# Nanobody variants against a DUF3168 domain-containing protein from Chryseobacterium

Target sequence: MSLTEKFDRKRAAQAGQQDGDSAKDYPKGGTIRYVSFVMLDGKREFFCYADLVRCEFNPEKNEIVLTFRGVASVSLKGQNLLLLYEQFQNQIPRQVICADKRYKDLNSENESFVFEIIIYAI

Starting nanobody (both chains numbered sequentially): QVQLQESGGGLVQAGGSLRLSCAASGTTYILDNMGWYRQAPGKERELVAGINKGGDANYADSVKSRFTISRDNAKNTVYLQMNSLKPEDTAVYYCAALQYGEKVDFYWGQGTQVTVSS

The two are predicted to dock like this:
Amino acid sequence: MSLTEKFDRKRAAQAGQQDGDSAKDYPKGGTIRYVSFVMLDGKREFFCYADLVRCEFNPEKNEIVLTFRGVASVSLKGQNLLLLYEQFQNQIPRQVICADKRYKDLNSENESFVFEIIIYAI
Amino acid sequence: QVQLQESGGGLVQAGGSLRLSCAASGTTYILDNMGWYRQAPGKERELVAGINKGGDANYADSVKSRFTISRDNAKNTVYLQMNSLKPEDTAVYYCAALQYGEKVDFYWGQGTQVTVSS
Repeated sequence: MSLTEKFDRKRAAQAGQQDGDSAKDYPKGGTIRYVSFVMLDGKREFFCYADLVRCEFNPEKNEIVLTFRGVASVSLKGQNLLLLYEQFQNQIPRQVICADKRYKDLNSENESFVFEIIIYAI
Repeated sequence: QVQLQESGGGLVQAGGSLRLSCAASGTTYILDNMGWYRQAPGKERELVAGINKGGDANYADSVKSRFTISRDNAKNTVYLQMNSLKPEDTAVYYCAALQYGEKVDFYWGQGTQVTVSS
């Protein structure tokens, strides 16, 4: 346990916000970017950012809706989701992990917290 | 298995101070979020303060400006400095932690009693 607090802030901010920047940058033009959604039980699904055609943030419902054209719609509910929405705008998240909402208050205001993920596939 | 061990509780007069500590063991990872909850007799457990790995802290409104949370990532330890204590701060204080891995895990300590006398 030797990580510095300065660099740990970037990694710790991935609680509910998924860190697309903690790994080395992908080569441009040759790398397909993906995002994974991790359910409460640990099940995972990933989608290509190339299919992400719409991201909607509804502040009154604390909800993000992602539309992956031809594949799925993904609903995320949580708190502080504007931060996560802005990350999606720049294709930063590599994964979004669902957590039990009983524990949402331990998160800082600088972190998104996701307690519900629903995937509507076709 | 992650274990959280609190220390530093006790009896103090109103206006006094206490410093709580909570050390995590049973993991090689620095825990993502650590913090303190408290539970007074007959009341529900409530957040007191939280702090993430990067040092961003959050506080319940009732303890702002009086309590300070901090952490030592090398020791996987969180601290709560409690100043200007009031009788309504009397409670069992529980250490808590969140870890993001393949899924999210949450851990509780056993609790430490803080009693503030008039």

All structures and binding effects described here came from computational prediction, not from experiments.

## 1. A97→L

The A97→L variant seemed, in the prediction, to bind about as strongly as the incumbent, the starting design. Alanine at this CDR3 position only grazed target L106, and the larger leucine did no more. The mutation was not kept.

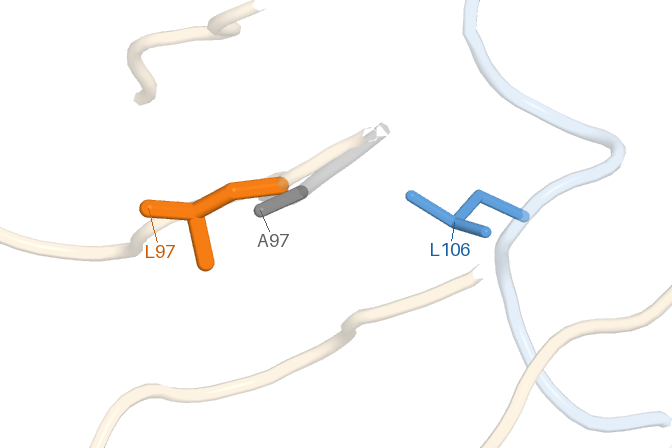
A97→L beside target L106, with the old side chain in gray, the new one in orange and the target in blue. Only one of the repeated predictions is pictured each time, with dashes for its possible hydrogen bonds; some don't hold up in repeat predictions, and the text doesn't count them.

## 2. G35→R/N58→R/L98→A

Carrying G35→R/N58→R/L98→A, the nanobody was predicted to be a far weaker binder than the incumbent. Binder G35 (CDR1) had lain at the edge of target L106, L98 (CDR3) had packed against that leucine, and N58 (CDR2) had hydrogen-bonded to the backbone of target D105. The variant could not be placed reliably. Crowding by the arginines and loss of leucine packing were both plausible causes.

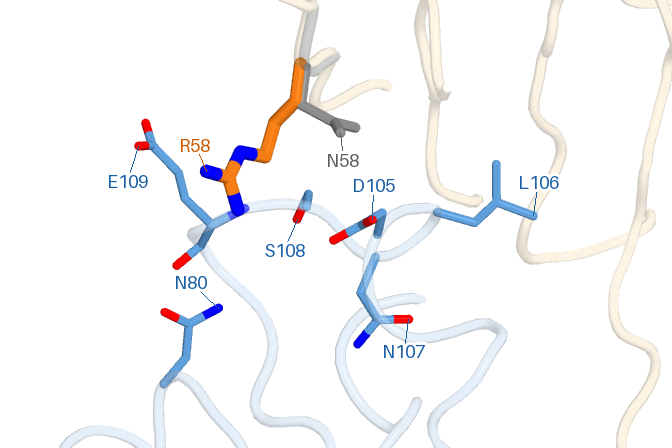
N58→R near target D105 to E109, with the variant overlaid on the earlier design's pose.

## 3. N58→F

When N58→F was introduced into the incumbent, predicted binding improved. The CDR2 residue gave up its hydrogen bond to the target D105 backbone and instead packed against target L106, N107 and S108. The pose shifted, and binder N33 gained a hydrogen bond to the target L106 backbone. A broad ring lying along this loop apparently offered more than the single polar contact it replaced. This variant became the incumbent.

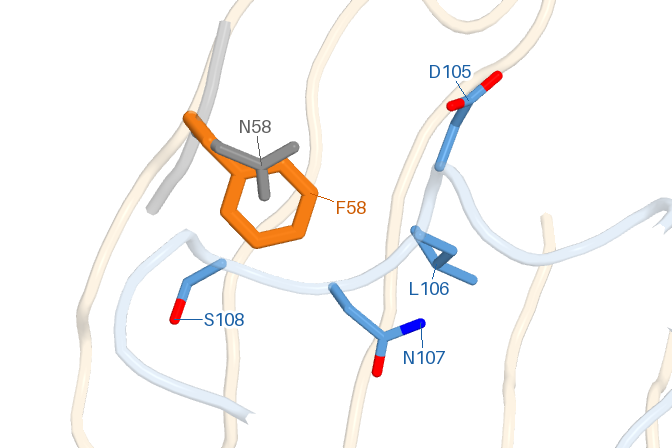
N58→F with target D105, L106, N107 and S108.

## 4. N33→K

In the model, N33→K appeared to compromise binding. Binder N33, in CDR1, had packed on target L106 and hydrogen-bonded to its backbone and to target E111. Lysine kept the L106 contacts, formed a salt bridge with E111, and reached target G20 and N107 as well. The added contacts did not explain the decline, although confining a flexible, charged side chain may have cost more than they returned. The incumbent stayed.

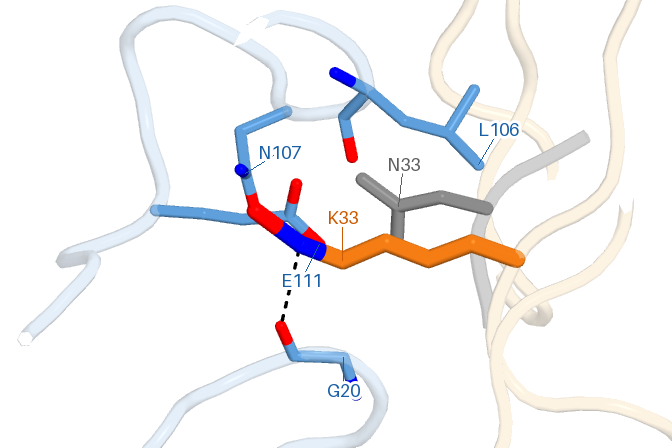
N33→K with target G20, L106, N107 and E111.

## 5. N33→K/D56→S/F58→N

Carrying N33→K/D56→S/F58→N, the binder was severely impaired in predicted binding relative to the incumbent. In a shifted pose, binder K33 made the salt bridge with target E111 but lacked asparagine's bond to the target L106 backbone. In CDR2, S56 skimmed target S108 and N110 much as D56 had, while N58 traded the ring's packing for the original bond to the target D105 backbone. Two of these mutations ran against earlier single-mutation results, which probably accounted for the loss. None was kept.

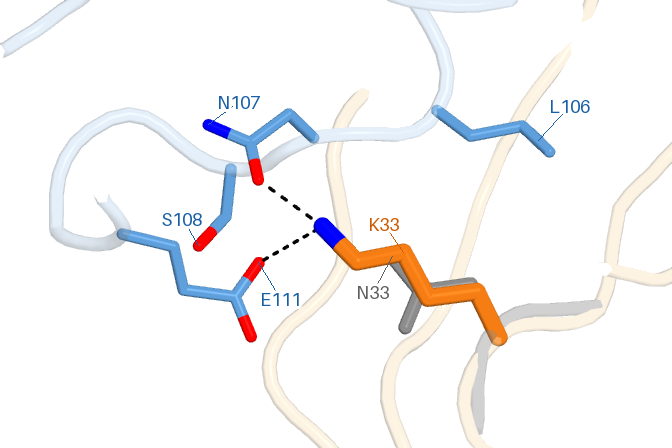
N33→K near target L106, N107, S108 and E111, with the old binder overlaid on the new pose.

## 6. D56→N/Y100→F/V104→I

The D56→N/Y100→F/V104→I variant seemed, as modelled, to bind far less strongly than the incumbent. Binder position 56 lost its faint contact with target S108 and N110. In CDR3, Y100 had brushed target I97, N107, S112 and F113, whereas F100 only brushed target R11, and I104 packed on target I97 and A99 as valine had. The pose moved, bringing binder Y37 and L98 against target L106. The changes were chemically conservative, and none could be singled out as the cause. The variant was dropped.

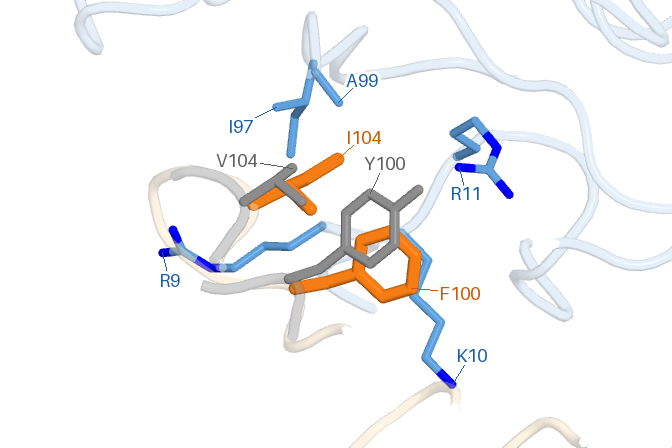
Y100→F and V104→I with target R9, K10, R11, I97 and A99, the old binder overlaid on the new pose.

## 7. F58→S

Carrying F58→S, the nanobody was probably a weaker binder than the incumbent, according to the prediction. Serine made no lasting contact where the ring had covered target L106, N107 and S108. Binder L98 picked up packing on target L106, apparently too little to compensate. F58 was retained.

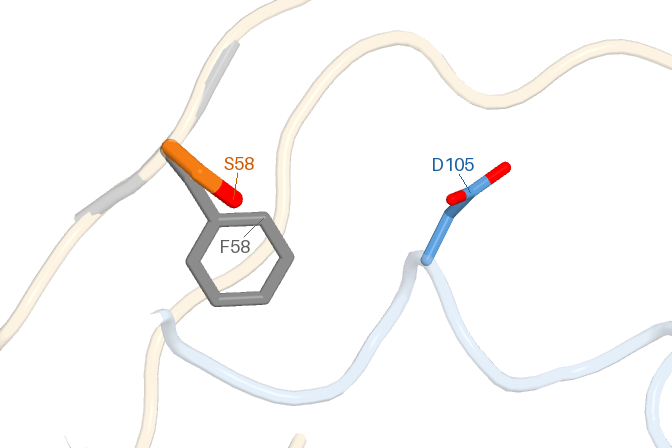
F58→S near target D105, with the old binder overlaid on the new pose.

## 8. L31→I/N33→T/F106→V

When L31→I/N33→T/F106→V was introduced, computed binding improved over the incumbent. Binder position 31, in CDR1, had no stable target contact before or after. T33 kept the packing on target L106 but lost asparagine's hydrogen bonds to that residue's backbone and to target E111. In CDR3, V106 still packed on target Y103, though no longer on target D100.

The lost contacts offered no explanation for the gain, and no one mutation could be credited. They did suggest that the hydrogen bonds at binder position 33 were dispensable. All three mutations were carried forward in the new incumbent.

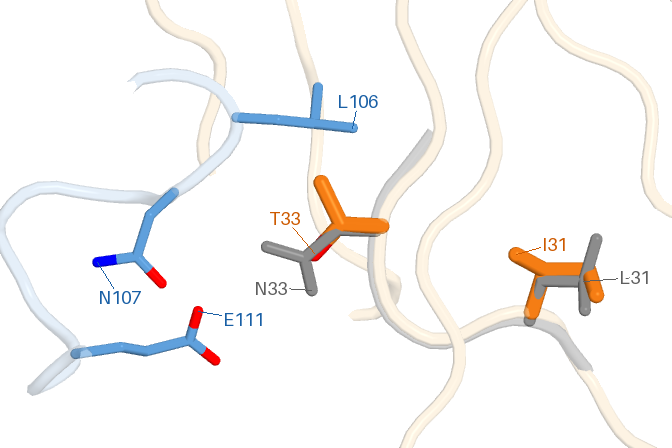
N33→T and L31→I with target L106, N107 and E111.

## 9. D56→F/F58→V/K103→P

In the prediction, D56→F/F58→V/K103→P appeared to compromise binding badly. No dependable complex emerged. The mutations removed binder D56, which by then hydrogen-bonded to target N110, and the ring at position 58. They also put a backbone-restricting proline in CDR3, where K103 had grazed target I97. Any of these could have contributed, and the incumbent stood.

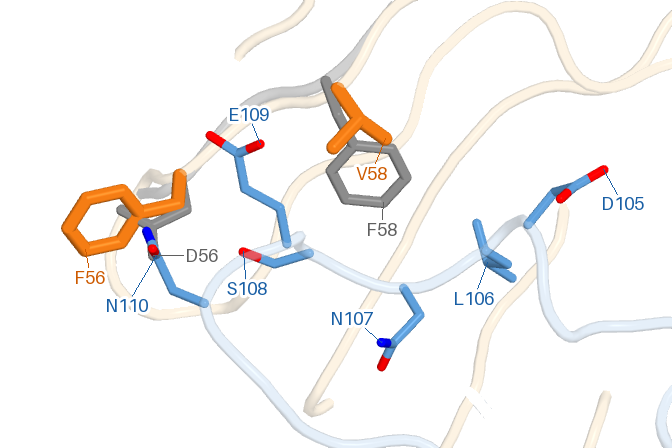
F58→V and D56→F near target D105 to N110, with the variant overlaid on the earlier design's pose.

## 10. D32→Y/G35→L/V106→R

Carrying D32→Y/G35→L/V106→R, the binder was greatly impaired in modelled binding compared with the incumbent. Its position on the target was uncertain. Binder D32 (CDR1) had made no regular contact, G35 had sat just against target L106, and V106 had packed on target Y103. Leucine may not have fitted in the glycine's space, or a charged arginine may have suited the aromatic patch poorly. The variant was set aside.

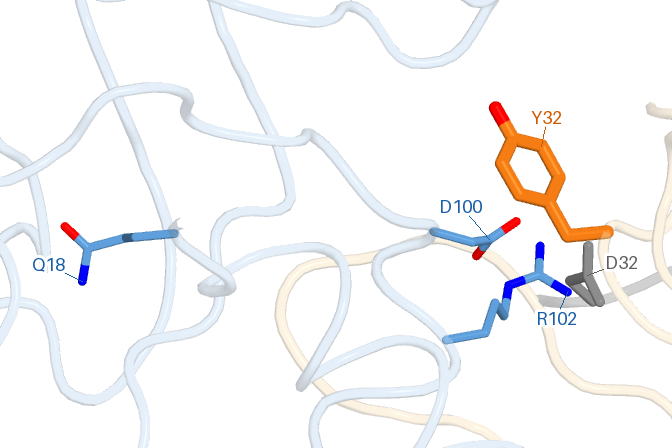
D32→Y with target Q18, D100 and R102.

## 11. F58→L

The F58→L variant seemed, by prediction, to bind far less strongly than the incumbent. Leucine still packed on target L106 and N107 but did not reach S108. The pose shifted, and binder L98 came to rest on target Y103. Hydrophobicity alone was apparently not enough at position 58, where the ring's flat shape and reach probably mattered. The mutation was discarded.

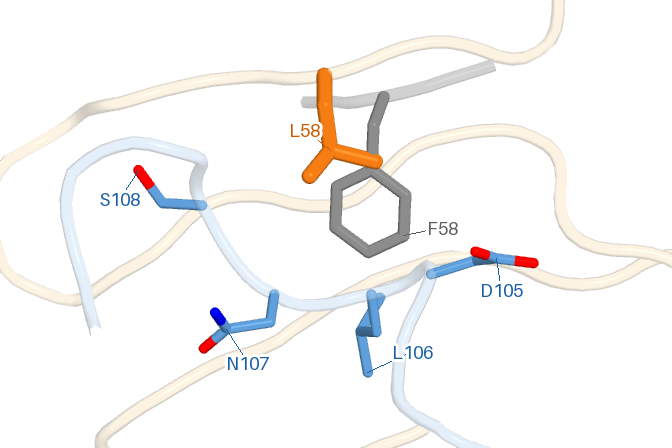
F58→L with target D105, L106, N107 and S108.

## 12. G101→S

Carrying G101→S, the nanobody was predicted to be much the same a binder as the incumbent. Glycine at this CDR3 position had lightly touched target I97, and serine, in a shifted pose, lightly touched target Q95 and I97. This peripheral site seemed to tolerate a small side chain without benefiting from it. The incumbent was unchanged.

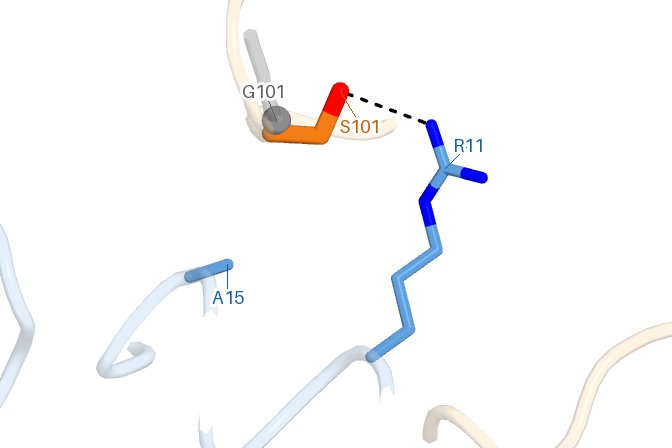
G101→S with target R11 and A15, the old binder overlaid on the new pose.

## 13. L98→Y/Y100→F/V106→I

When L98→Y/Y100→F/V106→I was introduced into CDR3, predicted binding declined sharply from the incumbent. The model found no convincing binding mode. Binder L98 had been in glancing contact with target Y103, L106 and F113, while Y100 had packed on target I97 and V106 on target Y103. Both variants containing Y100→F had fared very poorly, but neither isolated it, and the added bulk at 98 or 106 was also suspect. Nothing was carried forward.

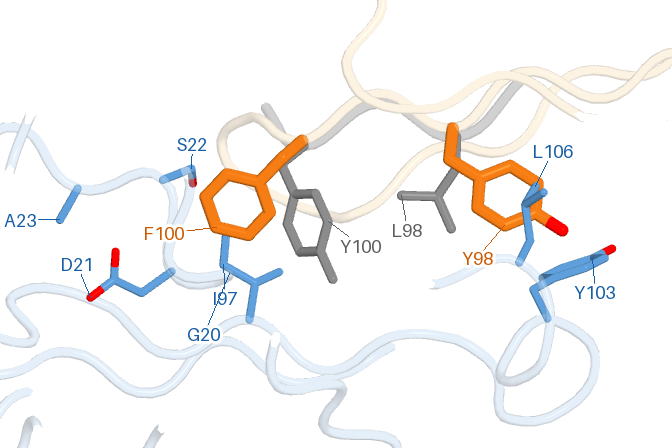
Y100→F and L98→Y near target G20 to A23, I97, Y103 and L106, with the variant overlaid on the earlier design's pose.

## 14. V104→W

In the computation, V104→W appeared to compromise binding severely. Valine at this CDR3 position had packed on target I97 and A99. Tryptophan left I97 and lay against target A99, D100 and Y103 as the pose changed. The large indole probably did not fit the space valine had occupied and displaced the binder. The incumbent remained.

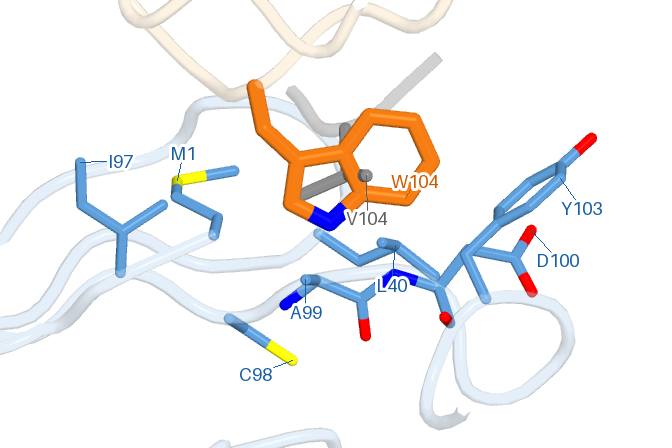
V104→W with target L40, I97, C98, A99, D100 and Y103.

## 15. V104→A

Carrying V104→A, the binder was improved in predicted binding relative to the incumbent. Alanine kept the packing on target A99 and gave up target I97. The pose adjusted, and neighboring binder K103 began to pack on target D41. A smaller side chain may have let CDR3 settle more closely, a reading consistent with the poor results for tryptophan and for the isoleucine-containing variant. This variant became the incumbent.

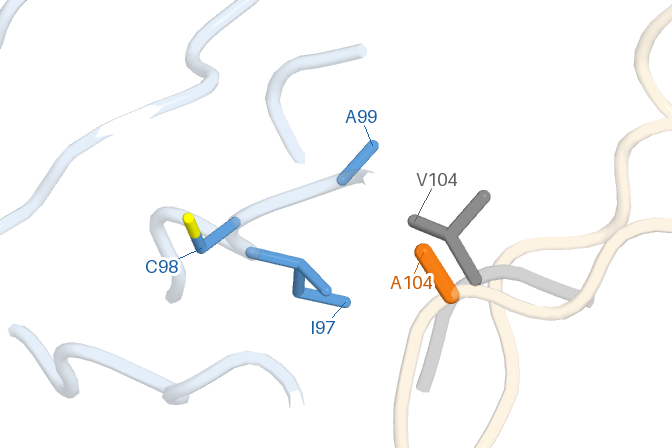
V104→A with target I97, C98 and A99.

## 16. V106→F

The V106→F variant seemed, in the model, to bind about as strongly as the incumbent. Restoring the original phenylalanine in CDR3 kept the packing on target Y103 and added target L106, to no clear benefit. Either hydrophobic residue appeared adequate, hinting that the gain in variant 8 had come from its other mutations, although the background had since changed. Valine was kept.

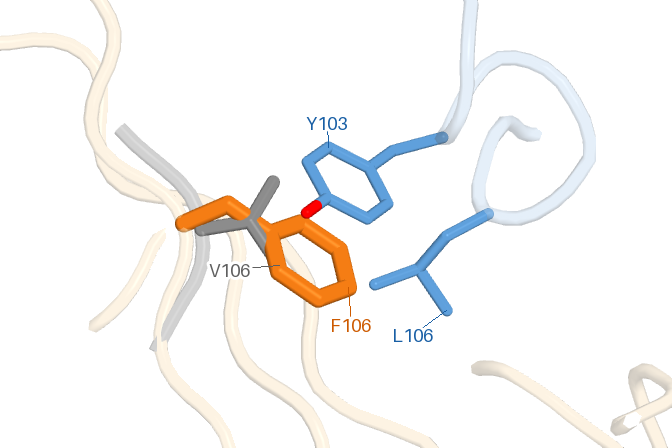
V106→F with target Y103 and L106, the old binder overlaid on the new pose.

## 17. D32→Y/F58→H/G101→S

Carrying D32→Y/F58→H/G101→S, the nanobody was expected to be a weaker binder than the incumbent. Binder Y32 packed on and hydrogen-bonded to target E111, where aspartate had made no contact. H58 covered the same loop residues as phenylalanine and added bonds to the backbones of target D105 and L106, while S101 grazed target R44 and I97. In the shifted pose, binder Y37 also bonded to target D105, and binder D56 to target S108.

These gains did not account for the outcome. Burying more polar groups may have carried a desolvation cost, but the mutations could not be separated. The variant was not adopted.

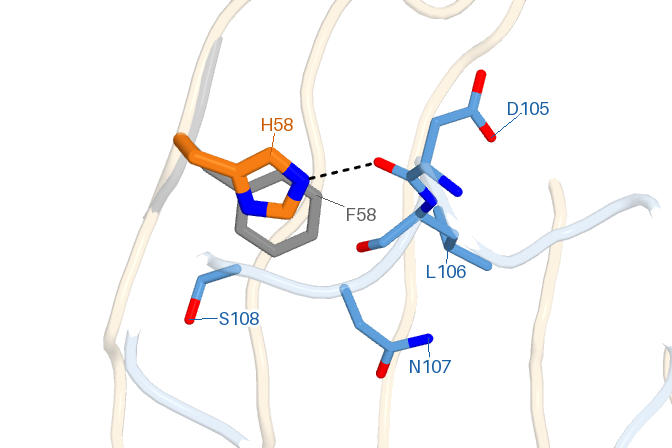
F58→H with target D105, L106, N107 and S108, the old binder overlaid on the new pose.

## 18. L98→R

When L98→R was introduced into the incumbent, predicted binding declined. Leucine at this CDR3 position had only skimmed target L106 and F113. Arginine packed on both and hydrogen-bonded to the backbones of target Y103 and L106, while the pose shifted and binder Y37 engaged target D105. A positive charge among hydrophobic side chains, with no salt bridge to offset it, may have outweighed the new bonds. Leucine stayed.

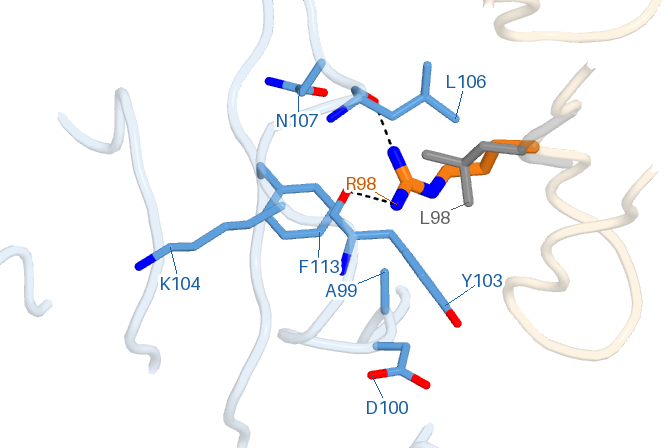
L98→R with target A99, D100, Y103, K104, L106, N107 and F113, the old binder overlaid on the new pose.

## The best design

Variant 15 was the best overall, differing from the start by L31→I/N33→T/N58→F/V104→A/F106→V. It was predicted to bind far better than the starting nanobody, with a confidently modelled interface.

Final sequence: QVQLQESGGGLVQAGGSLRLSCAASGTTYIIDTMGWYRQAPGKERELVAGINKGGDAFYADSVKSRFTISRDNAKNTVYLQMNSLKPEDTAVYYCAALQYGEKADVYWGQGTQVTVSS

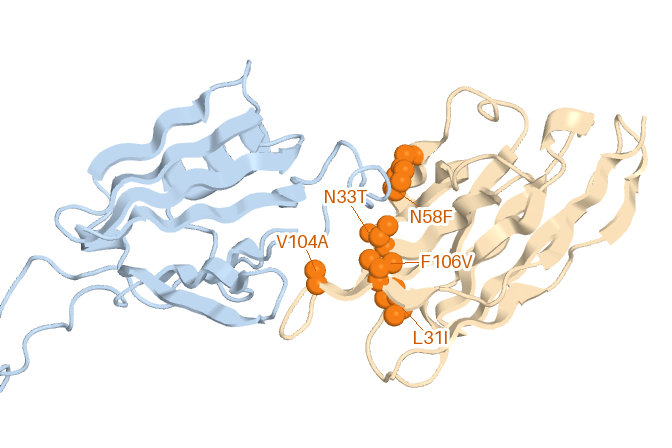
The final complex, with the target in pale blue, the binder in pale orange and the side chains that differ from the start as orange spheres.

## What the predictions favored

The interface centered on the target loop from Y103 to E111. Target L106 was enclosed by binder T33, F58 and framework Y37, and target D105 met framework L47. Phenylalanine was the favored residue at binder position 58, where it also covered target N107 and S108. Position 33 did well with a compact, uncharged residue. Target Y103 took hydrophobic packing from framework W108 and from binder position 106, where valine and phenylalanine were comparable.

Along the rest of CDR3, the predictions favored a small side chain at 104, with alanine against target A99. Binder Y100 packed on target I97, K103 on target D41 and G42, and the E102 backbone bonded to target R44. In CDR2, binder N52 and D56 hydrogen-bonded to target E111 and N110. Apart from position 104, these residues were never varied singly, so their importance remained inferred.

The predictions argued against serine or leucine at binder position 58, tryptophan at 104, lysine at 33 and arginine at 98. Replacing G35 or Y100 warranted caution, though the evidence came only from combined mutations. Extra hydrogen bonds and salt bridges repeatedly accompanied weaker predicted binding, so well-fitted packing appeared to suit this target better than added polar contacts.